# Fitting a nanobody to an sce7726 family protein

How does a binder cover a greasy patch that is bordered by charges? This site on an sce7726 family protein from Pseudomonadota presents leucines and isoleucines on helix and strand, with lysine, arginine and glutamate close by. A partner must shield the hydrocarbon from water while leaving those charged groups either solvated or paired. All the structures and binding effects described here are computed, and none is measured.

Target sequence: MRKTKIDSSTADMEIRSALHKKIIKNHQKGNDTLIINELGLAHGRNRIDVAVLDKHIHGYEIKSSKDTLARLSGQLNEYKKSLQKLTIVTAENHLAEILNNTPVWCGVTLAIKGPRGGITFKTIRRALLNPSADAFSIAHLLWRNETLQILKNNGINGHDLSGARKSLYLKLVDLLTINELVSNIKLYFRAREDWRVDLQPFENDD

Starting nanobody sequence: QVQLVESGGGLVQAGGSLRLSCAASGSTVSNLDLGWYRQAPGKQRELVAAILVGIPPVYADSVKGRFTLSRDNAKNTVYLQMNSLKPEDTAVYYCNVLIDPKYWGQGTQVTVSS

Predicted complex (target, then binder):
């Protein structure tokens, strides 16, 4: 009956496309929202399907009907370090397992495919602020040169800028609130000429 | 203001069956997204089955094929038919709305003896 739907990546793309339209409709009236596909997260271990950066870093992970949930626990452990909000967008066959195996701060949205192929969304659980969000892990979204520039802009100079990348992130998180860190991340993400979601978010030349 | 009352629990031997009832008032069950939840001693409450408007029922993996949700609109009631019960199904079972469940009733105890 259906002809265009082939495999799990095709089903994922249908939900992703619909999700983008919903996010764009809800957020594009200001200019303050940044939407990134396949954002690489702290330590480069995983990528979130869609990240929306406004006041908070809000990741969306898509679980289509053909996906397994075998990786969910590992993904959550990585996501909770680097995301201030997380929403799992799930097909109905995964709804119970996702609700039962995600923390109460994690949003759950049901993606419903209608008879004519359109996708609608129903919020089952709202995303709340992640109490475990880790500023050090969030700082790993920045390139080394961006980290250096933020430190310079905040009066850090000389020898204090010569350390390894991880020591620079520690200086950032000692200096900035998490809100200030996110504001700077948004600024530098908008400035990147060749924005792409990377598997290795912090592999700059220097 | 919807109110939901659970009933139908009891003691049953492994392999047996029970039917739980969730009677609604203040709204019709055909318009509600409802879930059956359970909580075993020392464990967190978990969703067992859900019935959403316009969508076939969904089930947790642990109960698929054994439990069946249905609506009886004439009695304004949702039923959970539990077959092939196992000791692991022993819990207090709750009926609640699926979206933002704030208030929990007393539940109905299901005990499955080996």
């Amino acid at each position: 009956m259906r002809k265009t739907k082939i495999d799990s990546s095709t089903a994922d793309m249908e939900i992703r496309s619909a999700l983008h339209k919903k996010i764009i409709k809800n957020h594009q009236k200001g200019n303050d929202t940044l939407i990134i596909n396949e954002l690489g997260l702290a330590h480069g271990r995983n990528r979130i399907d869609v990240a929306v950066l406004d006041k908070h870093i809000h990741g969306y992970e898509i679980k289509s009907s053909k996906d397994t949930l075998a990786r969910l626990s590992g993904q959550l452990n990585e996501y909770k370090k680097s995301l201030q909000k997380l929403t799992i967008v799930t097909a109905e066959n995964h709804l119970a397992e996702i609700l039962n195996n995600t923390p109460v701060w994690c949003g759950v949205t049901l993606a419903i495919k209608g008879p004519r192929g359109g996708i609608t969304f129903k919020t089952i659980r709202r995303a709340l602020l992640n109490p475990s969000a880790d500023a050090f892990s969030i700082a790993h979204l920045l390139w080394r040169n961006e980290t250096l520039q933020i430190l310079k802009n905040n009066g850090i100079n000389g020898h204090d800028l010569s350390g390894a990348r991880k020591s620079l992130y520690l200086k950032l998180v000692d200096l900035l609130t998490i809100n200030e860190l996110v504001s700077n991340i948004k600024l530098y993400f908008r400035a990147r000429e060749d924005w792409r979601v990377d598997l290795q978010p912090f592999e700059n030349d220097d | 203001q919807v109110q939901l009352v659970e009933s139908g629990g009891g003691l049953v031997q492994a392999g047996g069956s029970l039917r739980l009832s969730c009677a609604a008032s203040g709204s019709t069950v055909s318009n509600l997204d409802l879930g059956w939840y359970r909580q075993a001693p020392g464990k967190q409450r978990e969703l067992v089955a859900a019935i959403l408007v316009g969508i076939p029922p969904v089930y947790a993996d642990s109960v698929k094929g054994r439990f069946t949700l249905s609506r009886d609109n004439a009695k304004n009631t949702v039923y959970l038919q539990m077959n092939s019960l196992k000791p692991e199904d022993t819990a207090v079972y709750y009926c609640n709305v699926l979206i933002d469940p704030k208030y929990w009733g007393q539940g109905t105890q299901v005990t499955v003896s080996s």

Numbering runs sequentially along each chain rather than following an antibody scheme. Substitutions are always in the nanobody, mostly in its binding loops, CDR1 to CDR3. Each variant is built from and compared with the baseline, the best design so far.

In the starting model, the binder's Asp33 forms a salt bridge with target Lys122, while its Ile55, Val58, Leu98 and Ile99 make side-chain contacts across the site. Framework Leu47 rests against target Ala96, with a backbone hydrogen bond to target Asn100.

## p.Ile55Thr + p.Val58Ile + p.Leu98Asn + p.Ile99Phe

What happens when CDR2 and CDR3 each take two substitutions? The variant is predicted to bind far worse, and the baseline stays. Originally, Ile55 meets target Ile112, Val58 meets target Glu92, and both CDR3 residues touch target Ile124. The variant has no reliable placement, so no single substitution can be blamed.

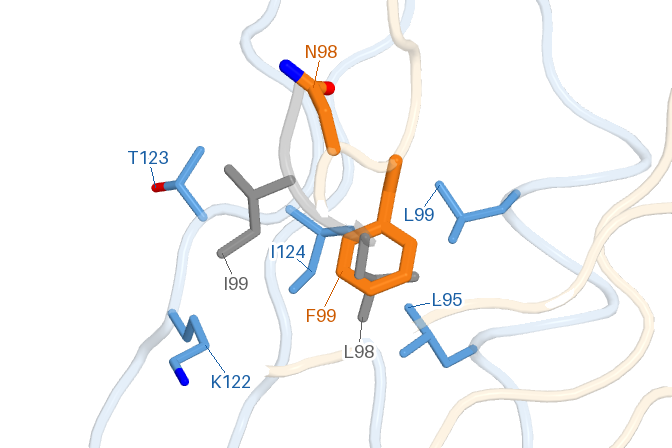
Substitutions p.Ile99Phe and p.Leu98Asn are overlaid on the earlier pose near target Leu95, Leu99 and Lys122 to Ile124, with old side chains gray, new ones orange and target residues blue. In every panel, a dashed line is a polar contact in that particular model; the discussion ignores those that don't recur across predictions.

## p.Val58Arg

Can CDR2 position 58 take a positive charge? This substitution is predicted to destabilize the complex greatly and is dropped. Valine lies against target Glu92, which arginine could in principle pair with, but no credible pose emerges. A long, charged chain may fit poorly where a compact hydrocarbon sits.

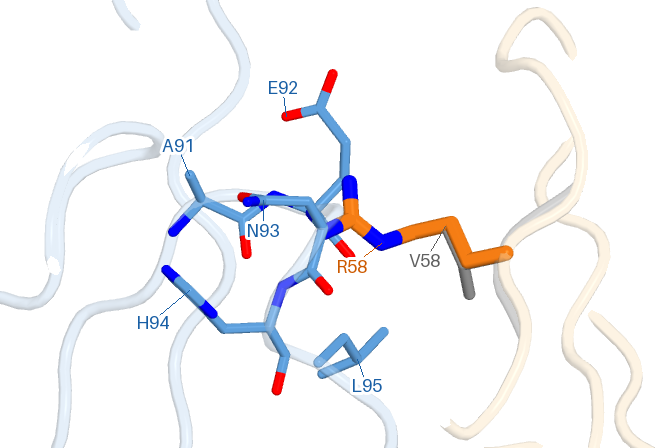
Substitution p.Val58Arg is overlaid on the earlier pose beside target Ala91 to Leu95.

## p.Ile55Thr

How does threonine fare alone at CDR2 position 55? It underperforms in silico, so isoleucine stays. Threonine still reaches target Ile112, but the binder's Ile99 loses touch with target Lys122. Both side chains branch at the beta carbon, and threonine's hydroxyl may make it a poorer neighbor for a nonpolar strand residue.

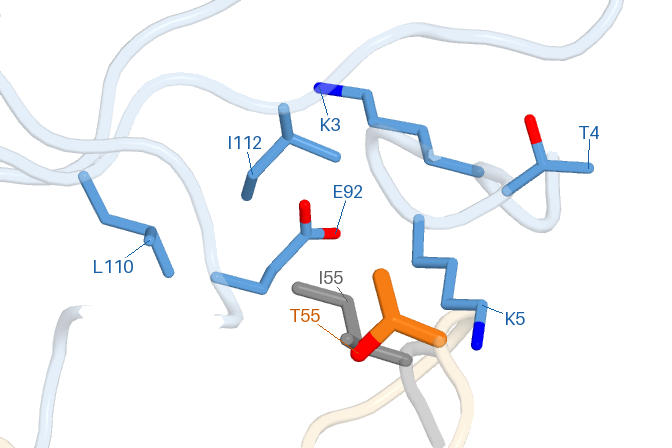
Substitution p.Ile55Thr is shown with target Lys3 to Lys5, Glu92, Leu110 and Ile112.

## p.Asp33Glu + p.Val58Tyr + p.Leu98Thr + p.Ile99Trp

What follows from altering all three loops together? The variant is predicted to bind much more weakly and is set aside. It changes the partners of target Lys122, Glu92 and Ile124 at once, and the model cannot settle on an arrangement. Glutamate preserves the negative charge, but its own effect is inseparable from the rest.

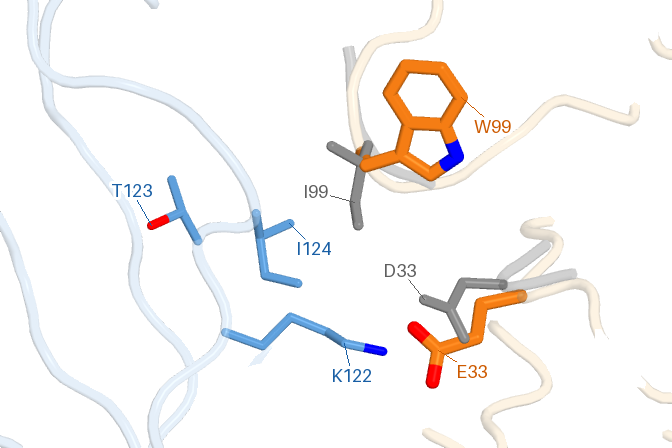
Substitutions p.Ile99Trp and p.Asp33Glu are overlaid on the earlier pose by target Lys122 to Ile124.

## p.Leu52Phe

What does an aromatic ring do at CDR2 position 52? It is predicted to destabilize the complex severely, and leucine remains. Leu52 only grazes target Leu95, Leu110, Lys122 and Ile124, yet phenylalanine gives no dependable pose. Light contact need not mean spare room: a rigid ring may crowd these neighbors.

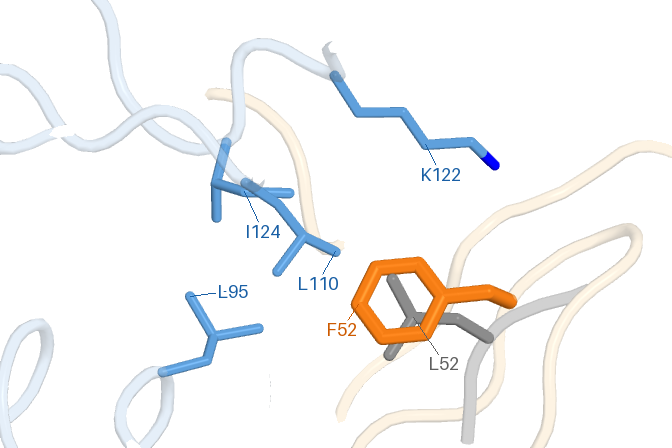
Substitution p.Leu52Phe is shown among target Leu95, Leu110, Lys122 and Ile124.

## p.Leu52Trp

And what about tryptophan at the same position? This variant underperforms badly in silico, leaving the baseline unchanged. Leucine's glancing contacts again give way to an uncertain placement. Two poor results with aromatics suggest that shape matters here as well as hydrophobicity.

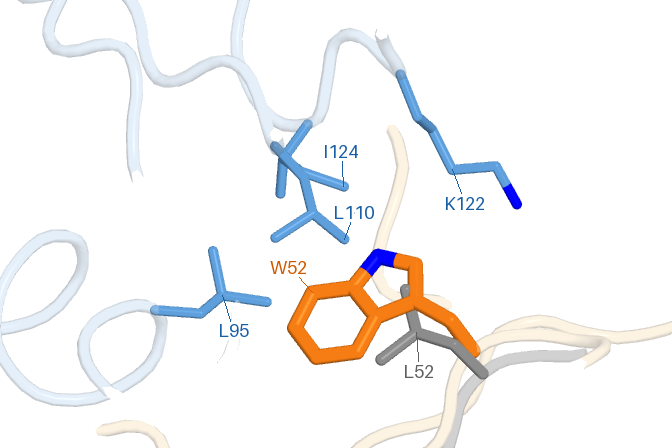
Substitution p.Leu52Trp is overlaid on the earlier pose among target Leu95, Leu110, Lys122 and Ile124.

## p.Leu98Gln

Can glutamine stand in for leucine in CDR3? The variant is predicted to bind far more weakly and is not kept. Leu98 lies against target Ile124, whereas the glutamine version cannot be positioned with confidence. An amide pays to shed its water, and an isoleucine side chain offers no hydrogen bond in return, which may explain the loss.

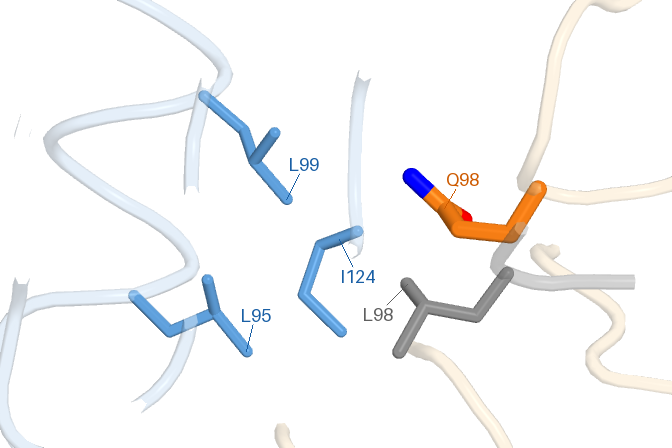
Substitution p.Leu98Gln is shown near target Leu95, Leu99 and Ile124.

## p.Leu52Tyr + p.Ile55Leu + p.Val58Leu + p.Ile99Thr

How do three CDR2 substitutions combine with a threonine in CDR3? Together they are predicted to destabilize the complex greatly, so none is retained. No trustworthy pose shows what becomes of the contacts with target Glu92, Ile112, Lys122 and Ile124. Another ring at position 52 is a plausible cause, though it is not isolated.

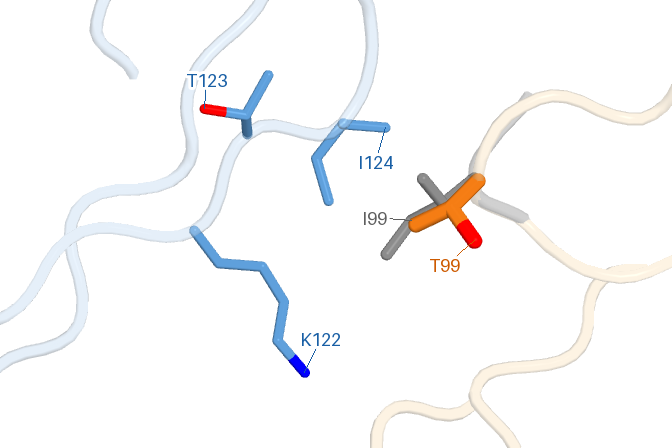
Substitution p.Ile99Thr is overlaid on the earlier pose beside target Lys122 to Ile124.

## p.Asp33Thr

What if CDR1 position 33 becomes small and neutral? Threonine is predicted to bind much worse, and the baseline holds. It cannot form aspartate's salt bridge with target Lys122, and the binder finds no convincing placement. Presumably so short a side chain supplies little to replace the ion pair.

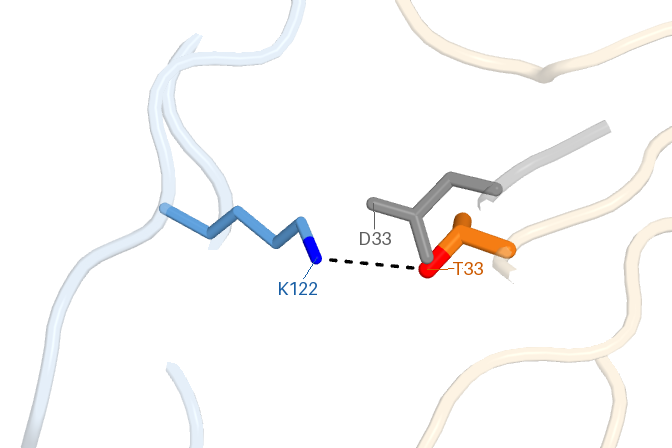
Substitution p.Asp33Thr is shown with target Lys122.

## p.Asp33Tyr

How does tyrosine do in that place? It outperforms in silico and becomes the baseline. The salt bridge is gone, but the ring lies against target Ile112 and Lys122. Lysine has a hydrocarbon stem as well as a charged tip, so nonpolar contact probably compensates. The binder's Ile55 also gains contact with target Glu92, and its Asp100 forms a backbone-to-backbone hydrogen bond with target Ile124.

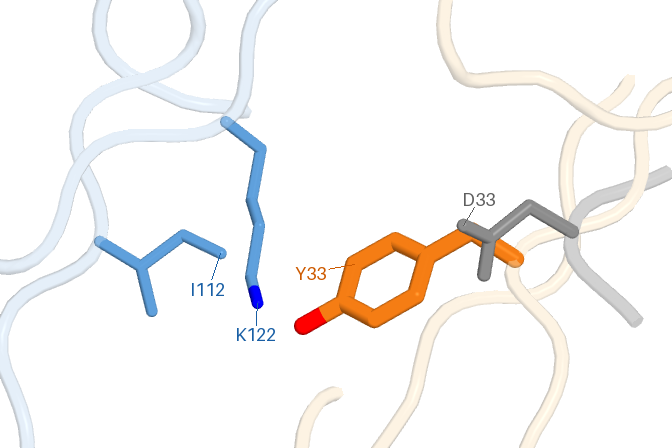
Substitution p.Asp33Tyr is shown with target Ile112 and Lys122.

## p.Asp100Asn

What is the effect of exchanging this CDR3 acid for its amide? The variant is predicted to bind far more weakly, so Asp100 stays. The backbone hydrogen bond with target Ile124 survives, leaving the result unexplained by direct contacts. The lost negative charge may matter because target Arg125 and Arg126 are nearby.

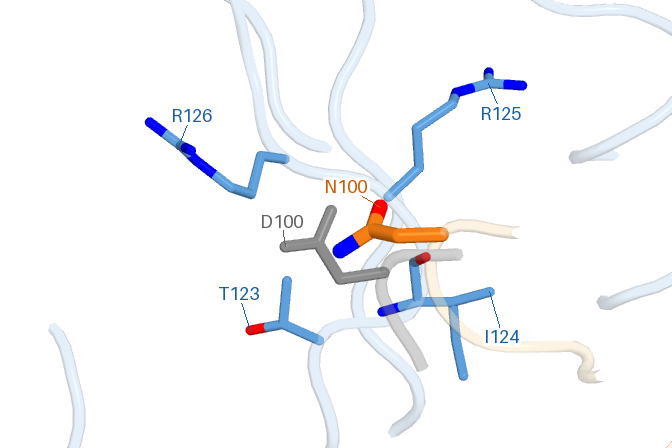
Substitution p.Asp100Asn is shown beside target Thr123 to Arg126.

## p.Ile55Val + p.Tyr59Arg + p.Leu98Pro + p.Pro101Tyr

How does the binder respond to two CDR2 substitutions and a relocated CDR3 proline? It underperforms heavily in silico, and the variant is discarded. In the baseline, Ile55 touches target Glu92 and Ile112, Leu98 meets target Ile124, and Tyr59 and Pro101 make only slight contacts. The new pose is unresolved. Moving a proline could reshape CDR3, but the cause cannot be singled out.

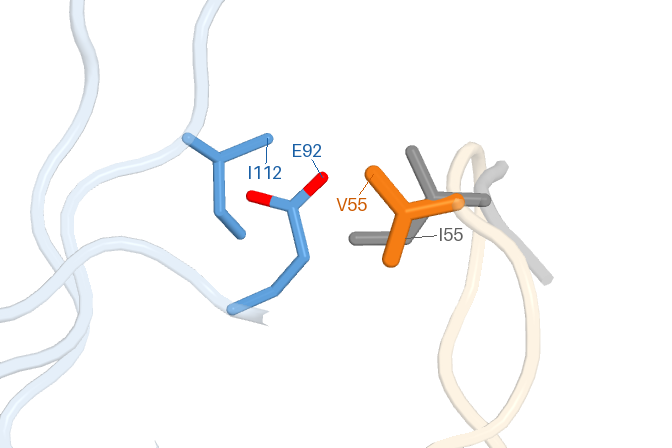
Substitution p.Ile55Val is overlaid on the earlier pose near target Glu92 and Ile112.

## p.Tyr33Gln

Can glutamine take over from the CDR1 tyrosine? It is predicted to bind far worse, and Tyr33 remains. Glutamine gives up target Ile112 and merely brushes target Lys122, Thr123 and Ile124. The binder's Val53 gains a backbone hydrogen bond to target Lys122, but Val58 leaves target Glu92 and Asp100 loses its bond to target Ile124. With neither a charge nor a ring, glutamine seems to engage the lysine poorly.

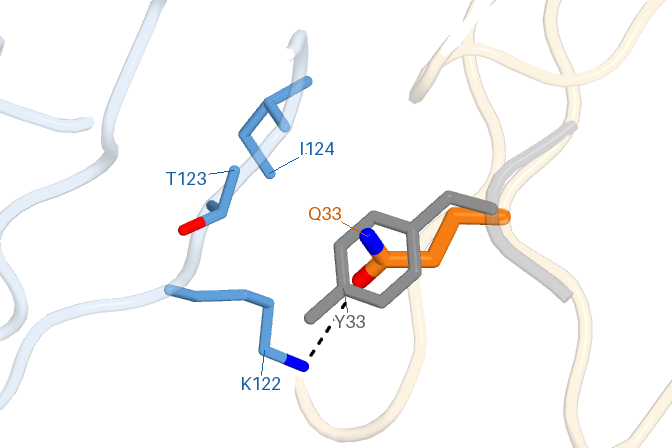
Substitution p.Tyr33Gln is shown by target Lys122 to Ile124, with the old binder overlaid on the new pose.

## p.Val58Ile

What does one extra carbon do at CDR2 position 58? It is predicted to stabilize the complex, and this variant becomes the baseline. Isoleucine keeps the contact with target Glu92 and reaches target Leu95, probably burying more nonpolar helix surface. The binder's Asp100 adds a backbone hydrogen bond with target Thr123, although its Lys102 now sits near the like charge of target Arg126.

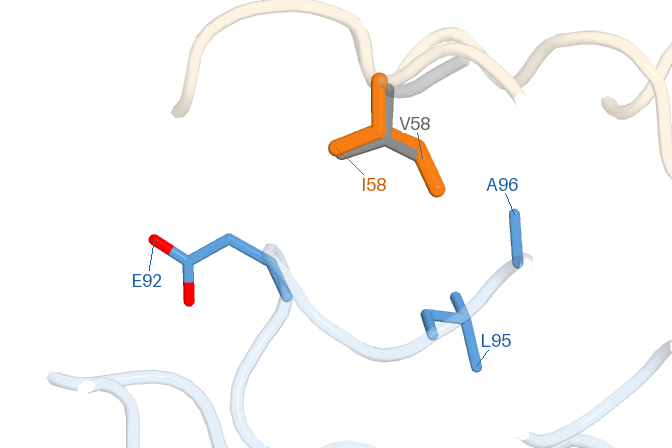
Substitution p.Val58Ile is shown with target Glu92, Leu95 and Ala96.

## p.Lys102Arg

Are lysine and arginine interchangeable at CDR3 position 102? On this baseline, arginine is predicted to bind much more weakly and is not adopted. It rests against target Leu128 instead of approaching target Arg126, and the whole binder shifts. Tyr33 trades target Ile112 and Lys122 for Ile124, and framework Glu46 loses target Asn100. The cost may lie in these displaced contacts more than in arginine's own surroundings.

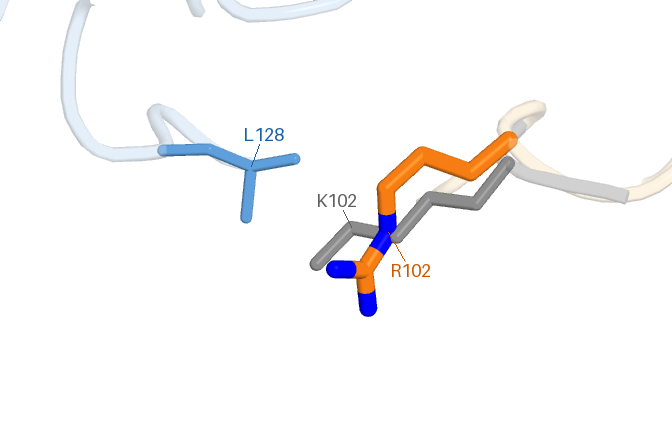
Substitution p.Lys102Arg is shown by target Leu128, with the old binder overlaid on the new pose.

## p.Pro101Phe

What happens when phenylalanine replaces the CDR3 proline? The substitution is predicted to destabilize the complex sharply, so proline is kept. Pro101 only skims target Ile124, yet the variant has no well-defined pose. Proline may help hold the loop in shape, or the larger ring may not fit.

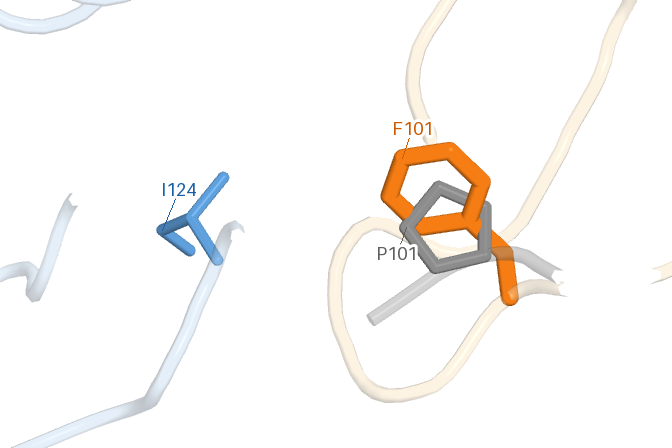
Substitution p.Pro101Phe is overlaid on the earlier pose near target Ile124.

## p.Tyr33Trp + p.Ile55Gly + p.Ile99Phe + p.Asp100Trp

How do three new aromatics and a glycine fare? They underperform by a wide margin in silico, and the baseline stands. All four original residues touch the target, including Asp100, which in this baseline forms a salt bridge with target Arg126. Tryptophan cannot supply that charge, and glycine removes the side chain facing target Glu92 and Ile112. With no reliable pose, their shares of the loss are unknown.

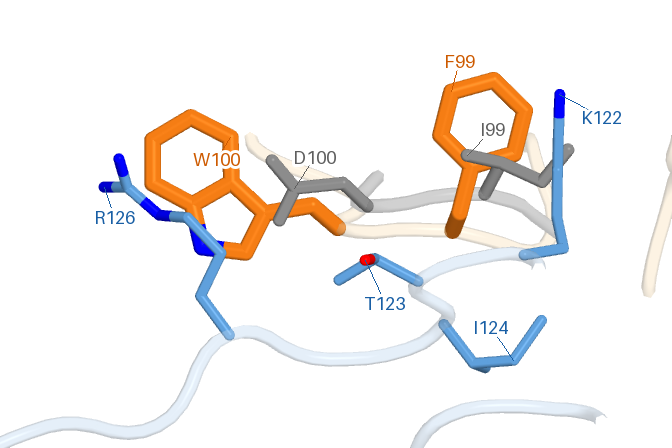
Substitutions p.Asp100Trp and p.Ile99Phe are shown near target Lys122 to Ile124 and Arg126.

## p.Tyr33Asp + p.Ile55Val + p.Tyr59Ser + p.Lys102Arg

What comes of restoring Asp33 alongside two smaller CDR2 residues and Arg102? This variant is predicted to bind more tightly and becomes the baseline. The pose shifts, with Asp33 again forming a salt bridge to target Lys122 and Arg102 lying against target Leu128. Val55 meets target Leu110 in place of Glu92 and Ile112, while Ser59, like the tyrosine it replaces, only brushes target Ala96.

Elsewhere, the binder's Val53 gains a backbone hydrogen bond to target Lys122, Ile58 moves from target Glu92 to Ala96, and Ile99 reaches target Thr123. Framework Glu46 and Leu47 lose contact with target Asn100 and Ala96, respectively. Aspartate may suit the shifted arrangement better than tyrosine, but no single substitution can take the credit.

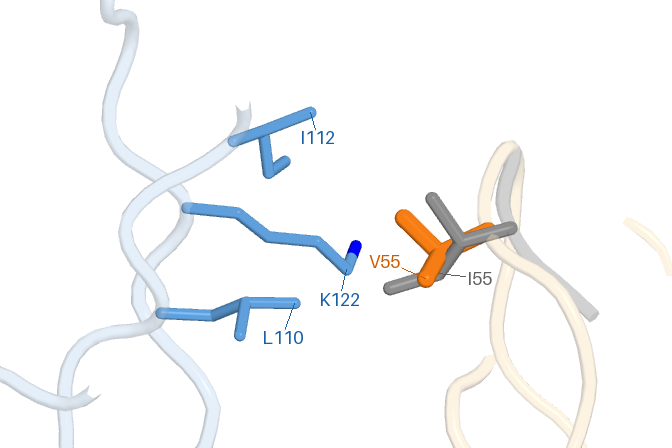
Substitution p.Ile55Val is shown near target Leu110, Ile112 and Lys122, with the old binder overlaid on the new pose.

## The resulting design

Which design comes out best overall? It is this last variant, which differs from the start by p.Ile55Val + p.Val58Ile + p.Tyr59Ser + p.Lys102Arg. It is predicted to bind far better than the starting nanobody, and its interface is modelled with confidence.

Final sequence: QVQLVESGGGLVQAGGSLRLSCAASGSTVSNLDLGWYRQAPGKQRELVAAILVGVPPISADSVKGRFTLSRDNAKNTVYLQMNSLKPEDTAVYYCNVLIDPRYWGQGTQVTVSS

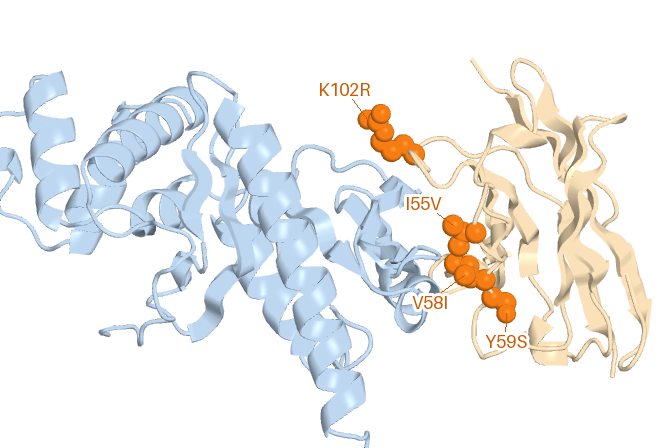
The whole final complex is shown with the target pale blue, the binder pale orange and side chains that differ from the start as orange spheres.

## What this target wants from a binder

What do the predictions favor? They favor aliphatic side chains over the nonpolar patch: the binder's Ile58 against target Leu95 and Ala96, Val55 against target Leu110, Leu98 against target Ile124, and framework Leu47 against target Leu99. The binder's Ile99 runs along target Thr123 to Arg126 and forms backbone hydrogen bonds with target Ile124 and Arg126, while Pro101 rests against target Arg125.

At the charged rim, they favor Asp100 paired with target Arg126, and a partner for target Lys122 at position 33: aspartate in the final pose, or tyrosine in the earlier one. Arg102 is favored only in combination with its accompanying substitutions.

The predictions argue against aromatics at binder positions 52 and 101, threonine or glutamine at 33, threonine at 55, arginine at 58, glutamine at 98 and asparagine at 100. Because contacts change when the binder shifts, each preference is best applied to the pose in which it appears.